Designing a minibinder against a Shewanella avidin/streptavidin family protein

Target sequence: MTKRTYFSMIVLLISSINYQLTSYATDTLVPSTKKEDTLIGAWYNFNAHGCSSMYITQESKKGRLTGDFANGQAGWCAKPEQWFPLTGHMIGDNALTFTVNWQNDSQDCQSYTVWDGEIKDGILYTNWVLTSTNGGKTYHGEDTFYRECKCRHCPTP

Starting binder: MTEEERIAKETLLEDYGIRVVRIVELDRQVIRTKNGLVQTSTKFRVIADDGRYYDVVLVLVLNQNTGILNIFLFPREVSPGDDQ

Predicted starting complex, target first:
């Protein structure tokens, strides 16, 4: 069995907005929150140790994700200016599993991280496992990702 | 040939165009995470049909509650001297 993805489907039902014309609307009209909910784009993690950026660049109809990740958290091998390929899978409407192998043209940290997460109200809550590929230690933690950067600097492509 | 070896060979060919001639398991770890996930990492040494050597990590993430299996594979070309 080589199919690695599965059961990812995105079913979008866009309801028509019933529009009742009023005079000029203020700049604070309540917008539709369903301007195509998508994983595509930037996600940011921050805490006392630094800021990381994740850009999801593709989501297939079967829920496969690709993108790039820059780690800005202090104390790890991956340097904050480096970008590493990300792959992942959506599971149902709001859960996902994604990974970064910490190897690119500039660094090889001989490790990878798997995040297991769930999106609630536009915030991605994850648990992660960092595993060495050379017999080293395994680490665990939690990352929360937001759609807006709240640091003075978040890595950008 | 193990199931992990079969998956690794198929994924190397499909995703990387690497046709395996020899594959040997070097290491295996099983990590249980929250929410019923089981992560199995298997490291292989691979010789391809062009004579190149790879260290390959296959990561299988099984959700025991749904039965969904996600497959990640990370090849890294290595020198033949690294198999000392």
């Amino acid at each position: 069995m080589t199919k690695r993805t599965y059961f990812s489907m995105i079913v979008l039902l866009i309801s028509s907005i019933n529009y009742q014309l009023t005079s000029y609307a203020t700049d604070t009209l309540v917008p539709s929150t369903k301007k195509e909910d998508t994983l595509i784009g930037a996600w940011y993690n921050f805490n006392a140790h630094g800021c990381s950026s994740m850009y999801i660049t593709q989501e297939s109809k079967k829920g496969r994700l690709t993108g790039d990740f820059a780690n800005g958290q202090a104390g790890w091998c991956a340097k904050p200016e480096q970008w590493f390929p990300l792959t992942g899978h959506m599971i149902g409407d709001n859960a996902l599993t994604f990974t970064v192998n910490w190897q690119n043209d500039s660094q090889d940290c001989q490790s990878y991280t798997v995040w297991d997460g769930e999106i609630k109200d536009g915030i991605l809550y994850t648990n992660w496992v960092l595993t060495s590929t050379n017999g080293g230690k395994t680490y665990h933690g939690e990352d929360t990702f937001y759609r807006e950067c709240k640091c003075r600097h978040c890595p950008t492509p | 040939m193990t199931e992990e070896e079969r998956i690794a060979k198929e994924t190397l060919l499909e995703d990387y165009g690497i046709r395996v001639v020899r594959i040997v398991e070097l290491d295996r770890q099983v990590i249980r995470t929250k929410n019923g996930l089981v992560q199995t990492s298997t490291k292989f040494r691979v010789i391809a049909d062009d004579g190149r050597y790879y260290d390959v990590v296959l990561v299988l993430v099984l959700n025991q509650n749904t039965g969904i299996l996600n497959i990640f594979l990370f090849p890294r070309e290595v020198s033949p001297g690294d198999d000392q």

All structures and outcomes described here were predicted by computer, and none was measured.

1. The first mutant carried p.Asp15Tyr, in the binder's first helix, where aspartate had no lasting contact with the target. Predicted binding was essentially unchanged, so the starting design remained the template. Tyrosine found no steady partner either, which probably explained its indifference.

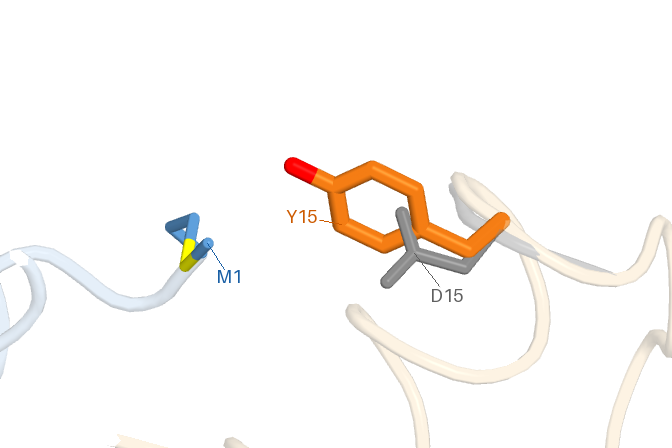
The p.Asp15Tyr site near target Met1, with the old binder overlaid on the new pose (old side chain gray, new orange, target residues blue). Each close-up shows one of several predicted models, with close polar atoms joined by dashes; only those that persist from model to model count as bonds in the text.

2. In strand 4, p.Ile71Trp replaced a residue that only grazed target His89. The mutant underperformed in silico. Tryptophan merely brushed His89 and the target's N-terminus, while binder Gln39 lost its hydrogen bond to target Thr131. The bulky ring may have displaced the binder without adding useful packing.

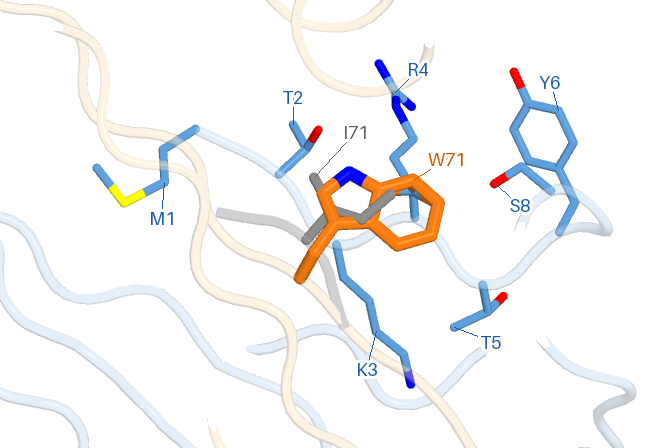
The p.Ile71Trp change, with target Met1 to Tyr6 and Ser8.

3. Next door, binder Asn70 rested against target His89, and p.Asn70Trp was tried there. Predicted binding was weaker. The ring reached target Ile91 and Thr97 as well, but binder Phe72 lost touch with Thr97 and the Gln39 bond to target Thr131 broke. Tryptophan was perhaps too large to fit without disturbing its neighbours.

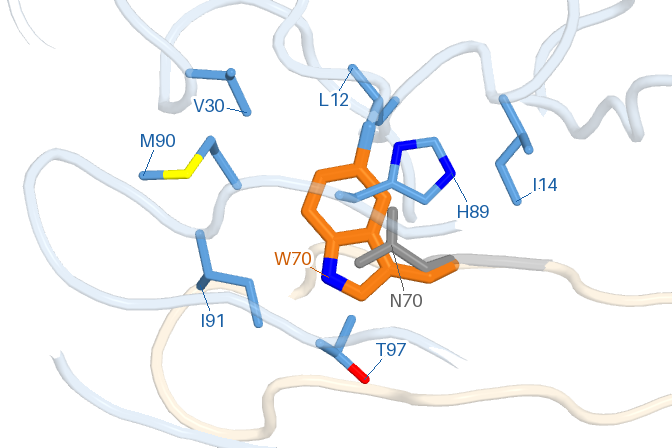
The p.Asn70Trp change near target His89, Ile91 and Thr97, with the old binder overlaid.

4. The change p.Asn70Glu put an acid at the same contact with target His89. It was expected to reduce affinity. Glutamate still met only His89, and binder Lys43 lost its hydrogen bond to the backbone of target Thr133. A charge may have been poorly suited to this partly nonpolar patch.

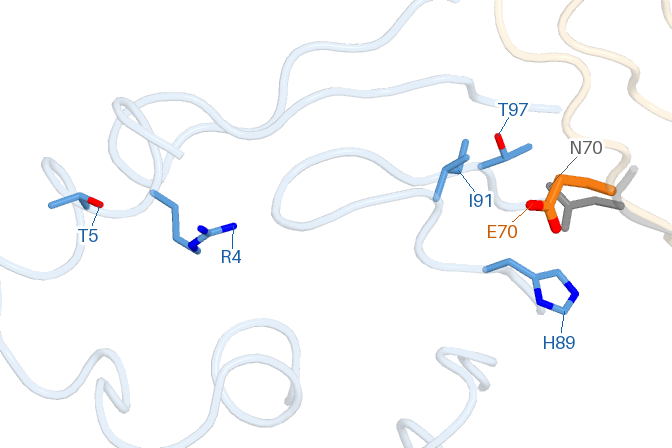
The p.Asn70Glu change beside target His89, Ile91 and Thr97.

5. With p.Asn70Gln, the amide facing target His89 was lengthened by one carbon. Predicted binding stayed about level, and the template was kept. Glutamine formed a hydrogen bond to His89, but such a bond may do little more than replace one to water.

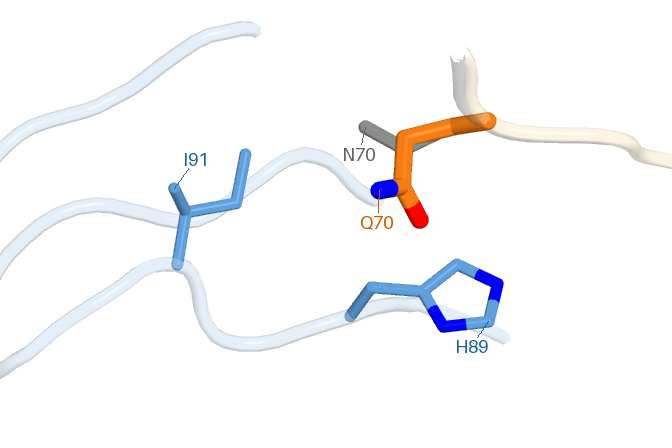
The p.Asn70Gln change near target His89 and Ile91, with the old binder overlaid.

6. The change p.Asn70Val set a small, branched, nonpolar residue where asparagine had touched target His89. Predicted binding improved, and this mutant became the template. Valine lay against target His89, Ile91 and Thr97, and binder Leu37 also reached Ile91, although Gln39 lost its bond to target Thr131. Since tryptophan had met the same residues and fared worse, the site seemed to favor a compact hydrophobic group, and valine also suits a β-strand.

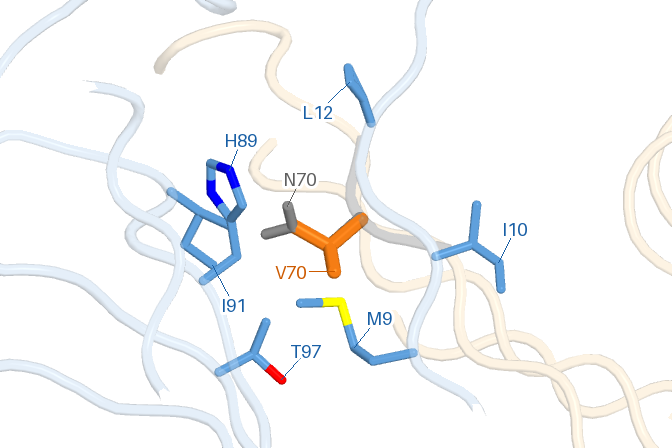
The p.Asn70Val change beside target His89, Ile91 and Thr97, with the old binder overlaid.

7. This mutant combined p.Asp15Glu, at a helix residue that now skimmed target Met9, with p.Arg52Glu, at a strand 3 residue with no stable target partner. The pair made little difference in silico and was not retained. Glu15 leaned on target Val11 while Glu52 stayed unengaged, suggesting that both positions were peripheral.

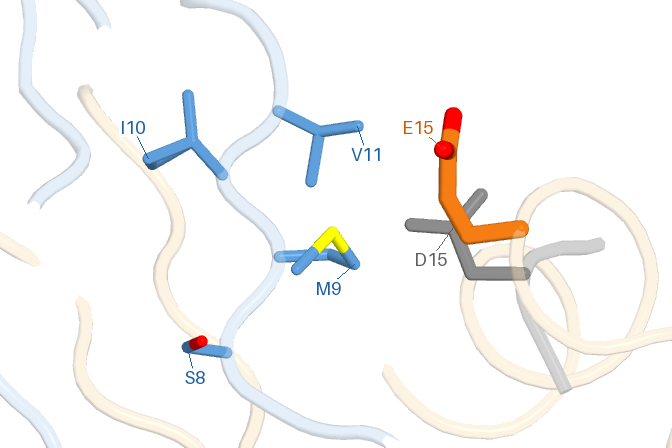
The p.Asp15Glu change beside target Ser8 to Val11.

8. The changes p.Ile31Glu in strand 1 and p.Phe74Tyr in strand 4 came together. The isoleucine had contacted target Val129, and the phenylalanine target Thr99, Asn101 and Tyr112. Predicted binding was about the same, leaving the template in place. Both new residues kept those partners, and hydrogen bonds formed from Glu31 to target His140 and from Tyr74 to Thr99. Binder Asn35 and Gln39 lost hydrogen bonds, however, so gains and losses may have cancelled.

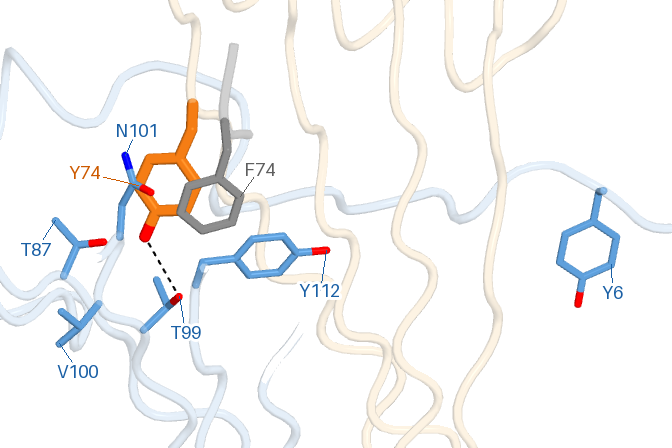
The p.Phe74Tyr change with target Thr99, Asn101 and Tyr112.

9. In strand 3, p.Val61Ser replaced a residue that sat against target Thr97. Predicted binding was much weaker. Serine held no steady contact, and binder Leu37 came away from target Ile91. Swapping valine's methyl groups for a hydroxyl probably loosened the nonpolar packing in this area.

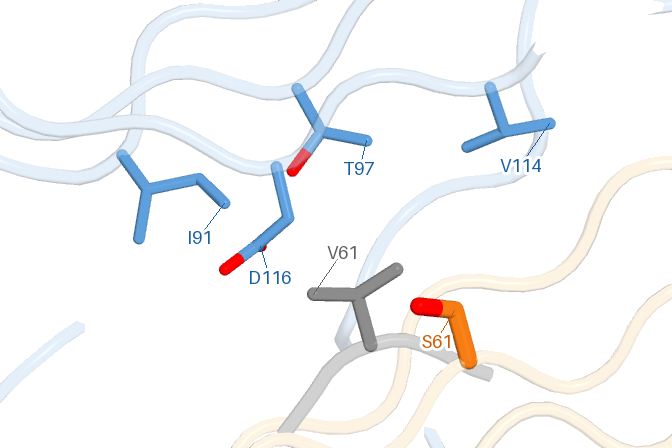
The p.Val61Ser change near target Ile91, Thr97, Val114 and Asp116.

10. Further along that strand, p.Asn63Arg replaced a residue that touched target Ile91 and hydrogen-bonded to its backbone. The change was expected to enhance affinity and was carried into the template. Arginine gave up the backbone bond but stayed against Ile91 and formed a salt bridge with target Asp116, while binder Gln39 regained its bond to target Thr131. A long side chain with a charged tip plausibly suited a nonpolar residue lying near an acid.

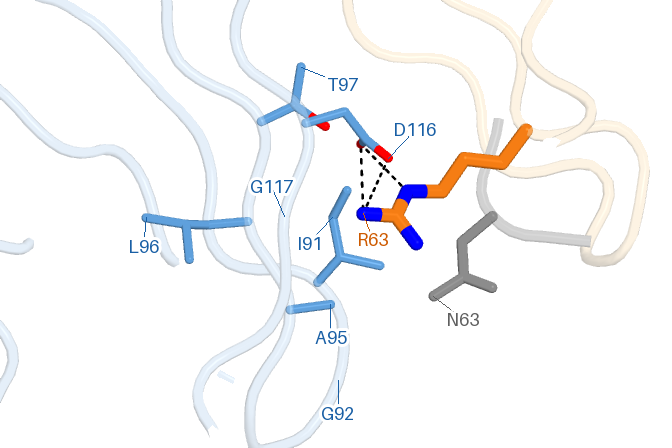
The p.Asn63Arg change with target Ile91, Thr97 and Asp116.

11. Strand 4 received both p.Phe72Gln and p.Pro75Leu. The phenylalanine had covered target Gly88, His89 and Thr97 to Thr99, whereas the proline hardly reached target Gln103. The mutant underperformed by a wide margin in silico. Gln72 made only a hydrogen bond to Thr99, Leu75 met target Tyr6, and the salt bridge from binder Arg63 disappeared. Losing the ring's broad contact was a likely cause, though the proline change could have contributed.

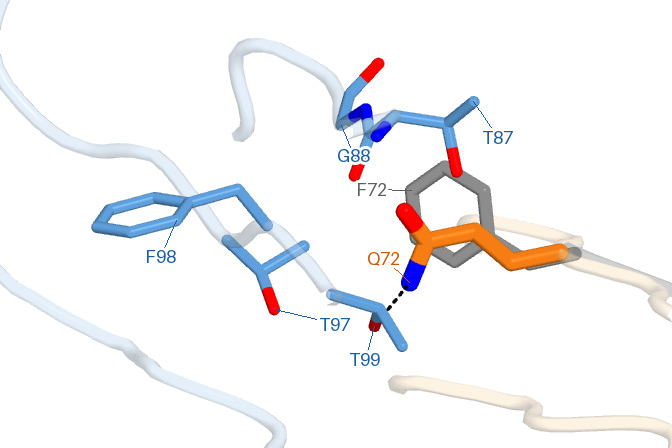
The p.Phe72Gln change near target Gly88, Thr97, Phe98 and Thr99, with the old binder overlaid.

12. Back in the first helix, p.Ile7Leu altered a residue with no persistent target contact. Predicted binding was unchanged, and the template stood. Leucine was equally unengaged, as might be expected of a conservative swap outside the interface.

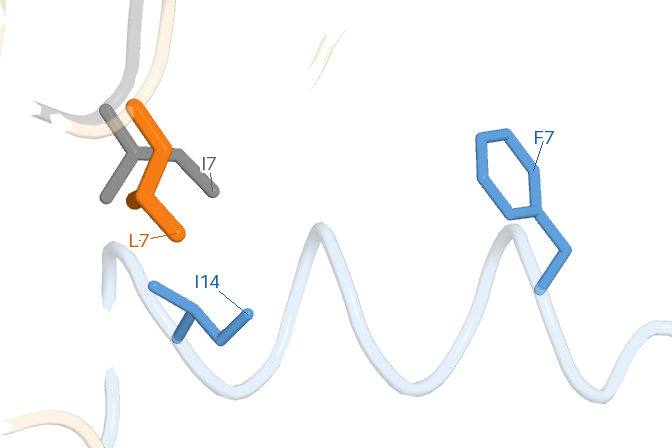
The p.Ile7Leu change near target Phe7 and Ile14.

13. The changes p.Met1Ala, at the binder's N-terminus, and p.Leu60Thr, in strand 3, both involved residues without a steady hold on the target. Predicted binding was sharply reduced. Neither replacement engaged the target, yet binder Gln39 lost its bond to target Thr131 and binder Arg63 its salt bridge. Direct contacts did not explain the result. Leu60 may have supported the binder's fold, but it was not tested alone.

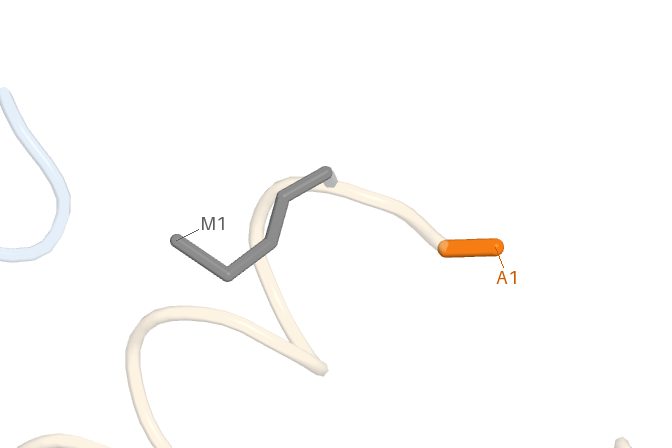
The p.Met1Ala change, with the old binder overlaid and no target residue near enough to draw.

14. The loop change p.Asn35Glu was paired with p.Arg63Phe. The asparagine had only brushed target Asn127, while the arginine had contacted target Ile91 and paired with Asp116. This mutant outperformed the template in silico and replaced it. Phe63 spread across target Ile91, Thr97 and Asp116, binder Arg32 took over the salt bridge to Asp116, and Glu35 had no steady partner. Broader packing with the acid still paired could explain the gain, although neither change was isolated.

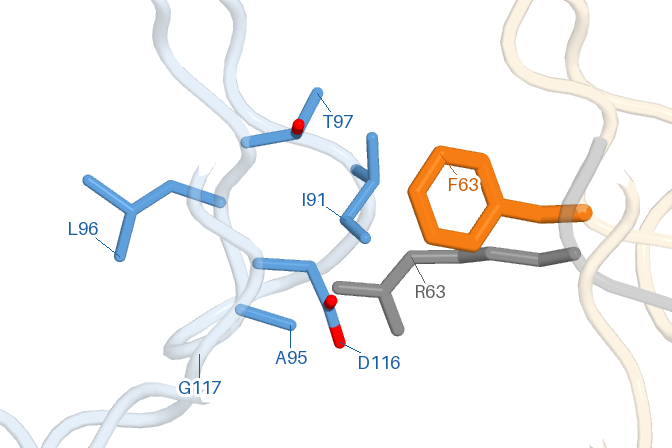
The p.Arg63Phe change with target Ile91, Thr97 and Asp116.

15. The changes p.Phe72Asn and p.Phe74Asn removed the strand 4 rings that had together covered target Gly88, Thr97 to Thr99, Asn101 and Tyr112. They were expected to reduce affinity greatly. The binder could no longer be placed reliably, so no new contacts could be assigned. Small amides probably could not replace the surface buried by the rings.

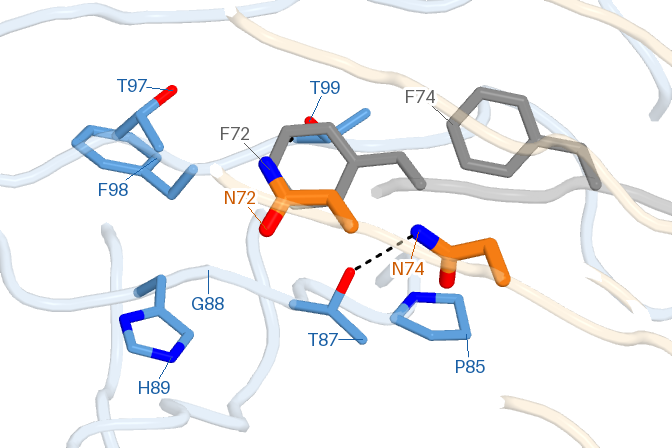
The p.Phe72Asn and p.Phe74Asn changes, with target Thr87 to His89 and Thr97 to Thr99.

The best design was mutant 14, which carried p.Asn35Glu, p.Arg63Phe and p.Asn70Val. Its predicted binding was far stronger than that of the starting design, and its interface was modelled with confidence.

Final binder: MTEEERIAKETLLEDYGIRVVRIVELDRQVIRTKEGLVQTSTKFRVIADDGRYYDVVLVLVLFQNTGILVIFLFPREVSPGDDQ

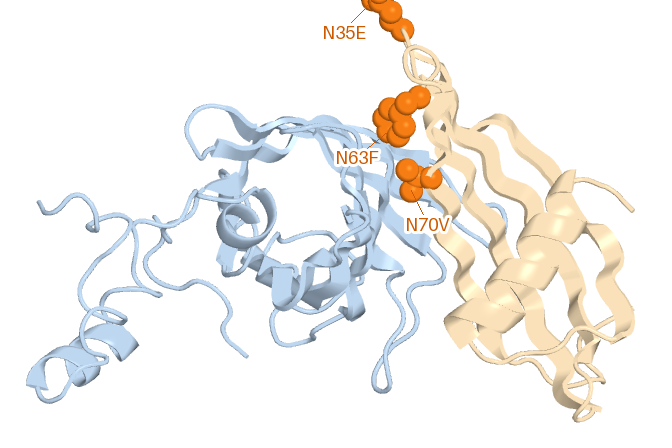
The final complex, with the target pale blue, the binder pale orange and the side chains that differ from the start as orange spheres.

For this target, the predictions favored nonpolar side chains laid across its strands. Binder position 70 did best with compact valine against target His89 and Thr97, and position 61 preferred valine to serine. Position 63 suited a larger residue, arginine or phenylalanine, spanning target Ile91 and Asp116. Aromatic rings at binder positions 72 and 74 appeared to anchor the interface around target Thr99 and Tyr112, with tyrosine tolerated at 74 in a paired change. Around these, binder Arg32 and Lys34 paired with target Asp116, and binder Arg76 with target Asp108.

The predictions argued against tryptophan at binder position 70 or 71, glutamate at 70, and polar replacements for Val61 or the pair of rings. Leu60 also deserved caution, despite having no steady target contact. The helix changes and the added hydrogen bonds at positions 31, 70 and 74 brought no clear predicted gain.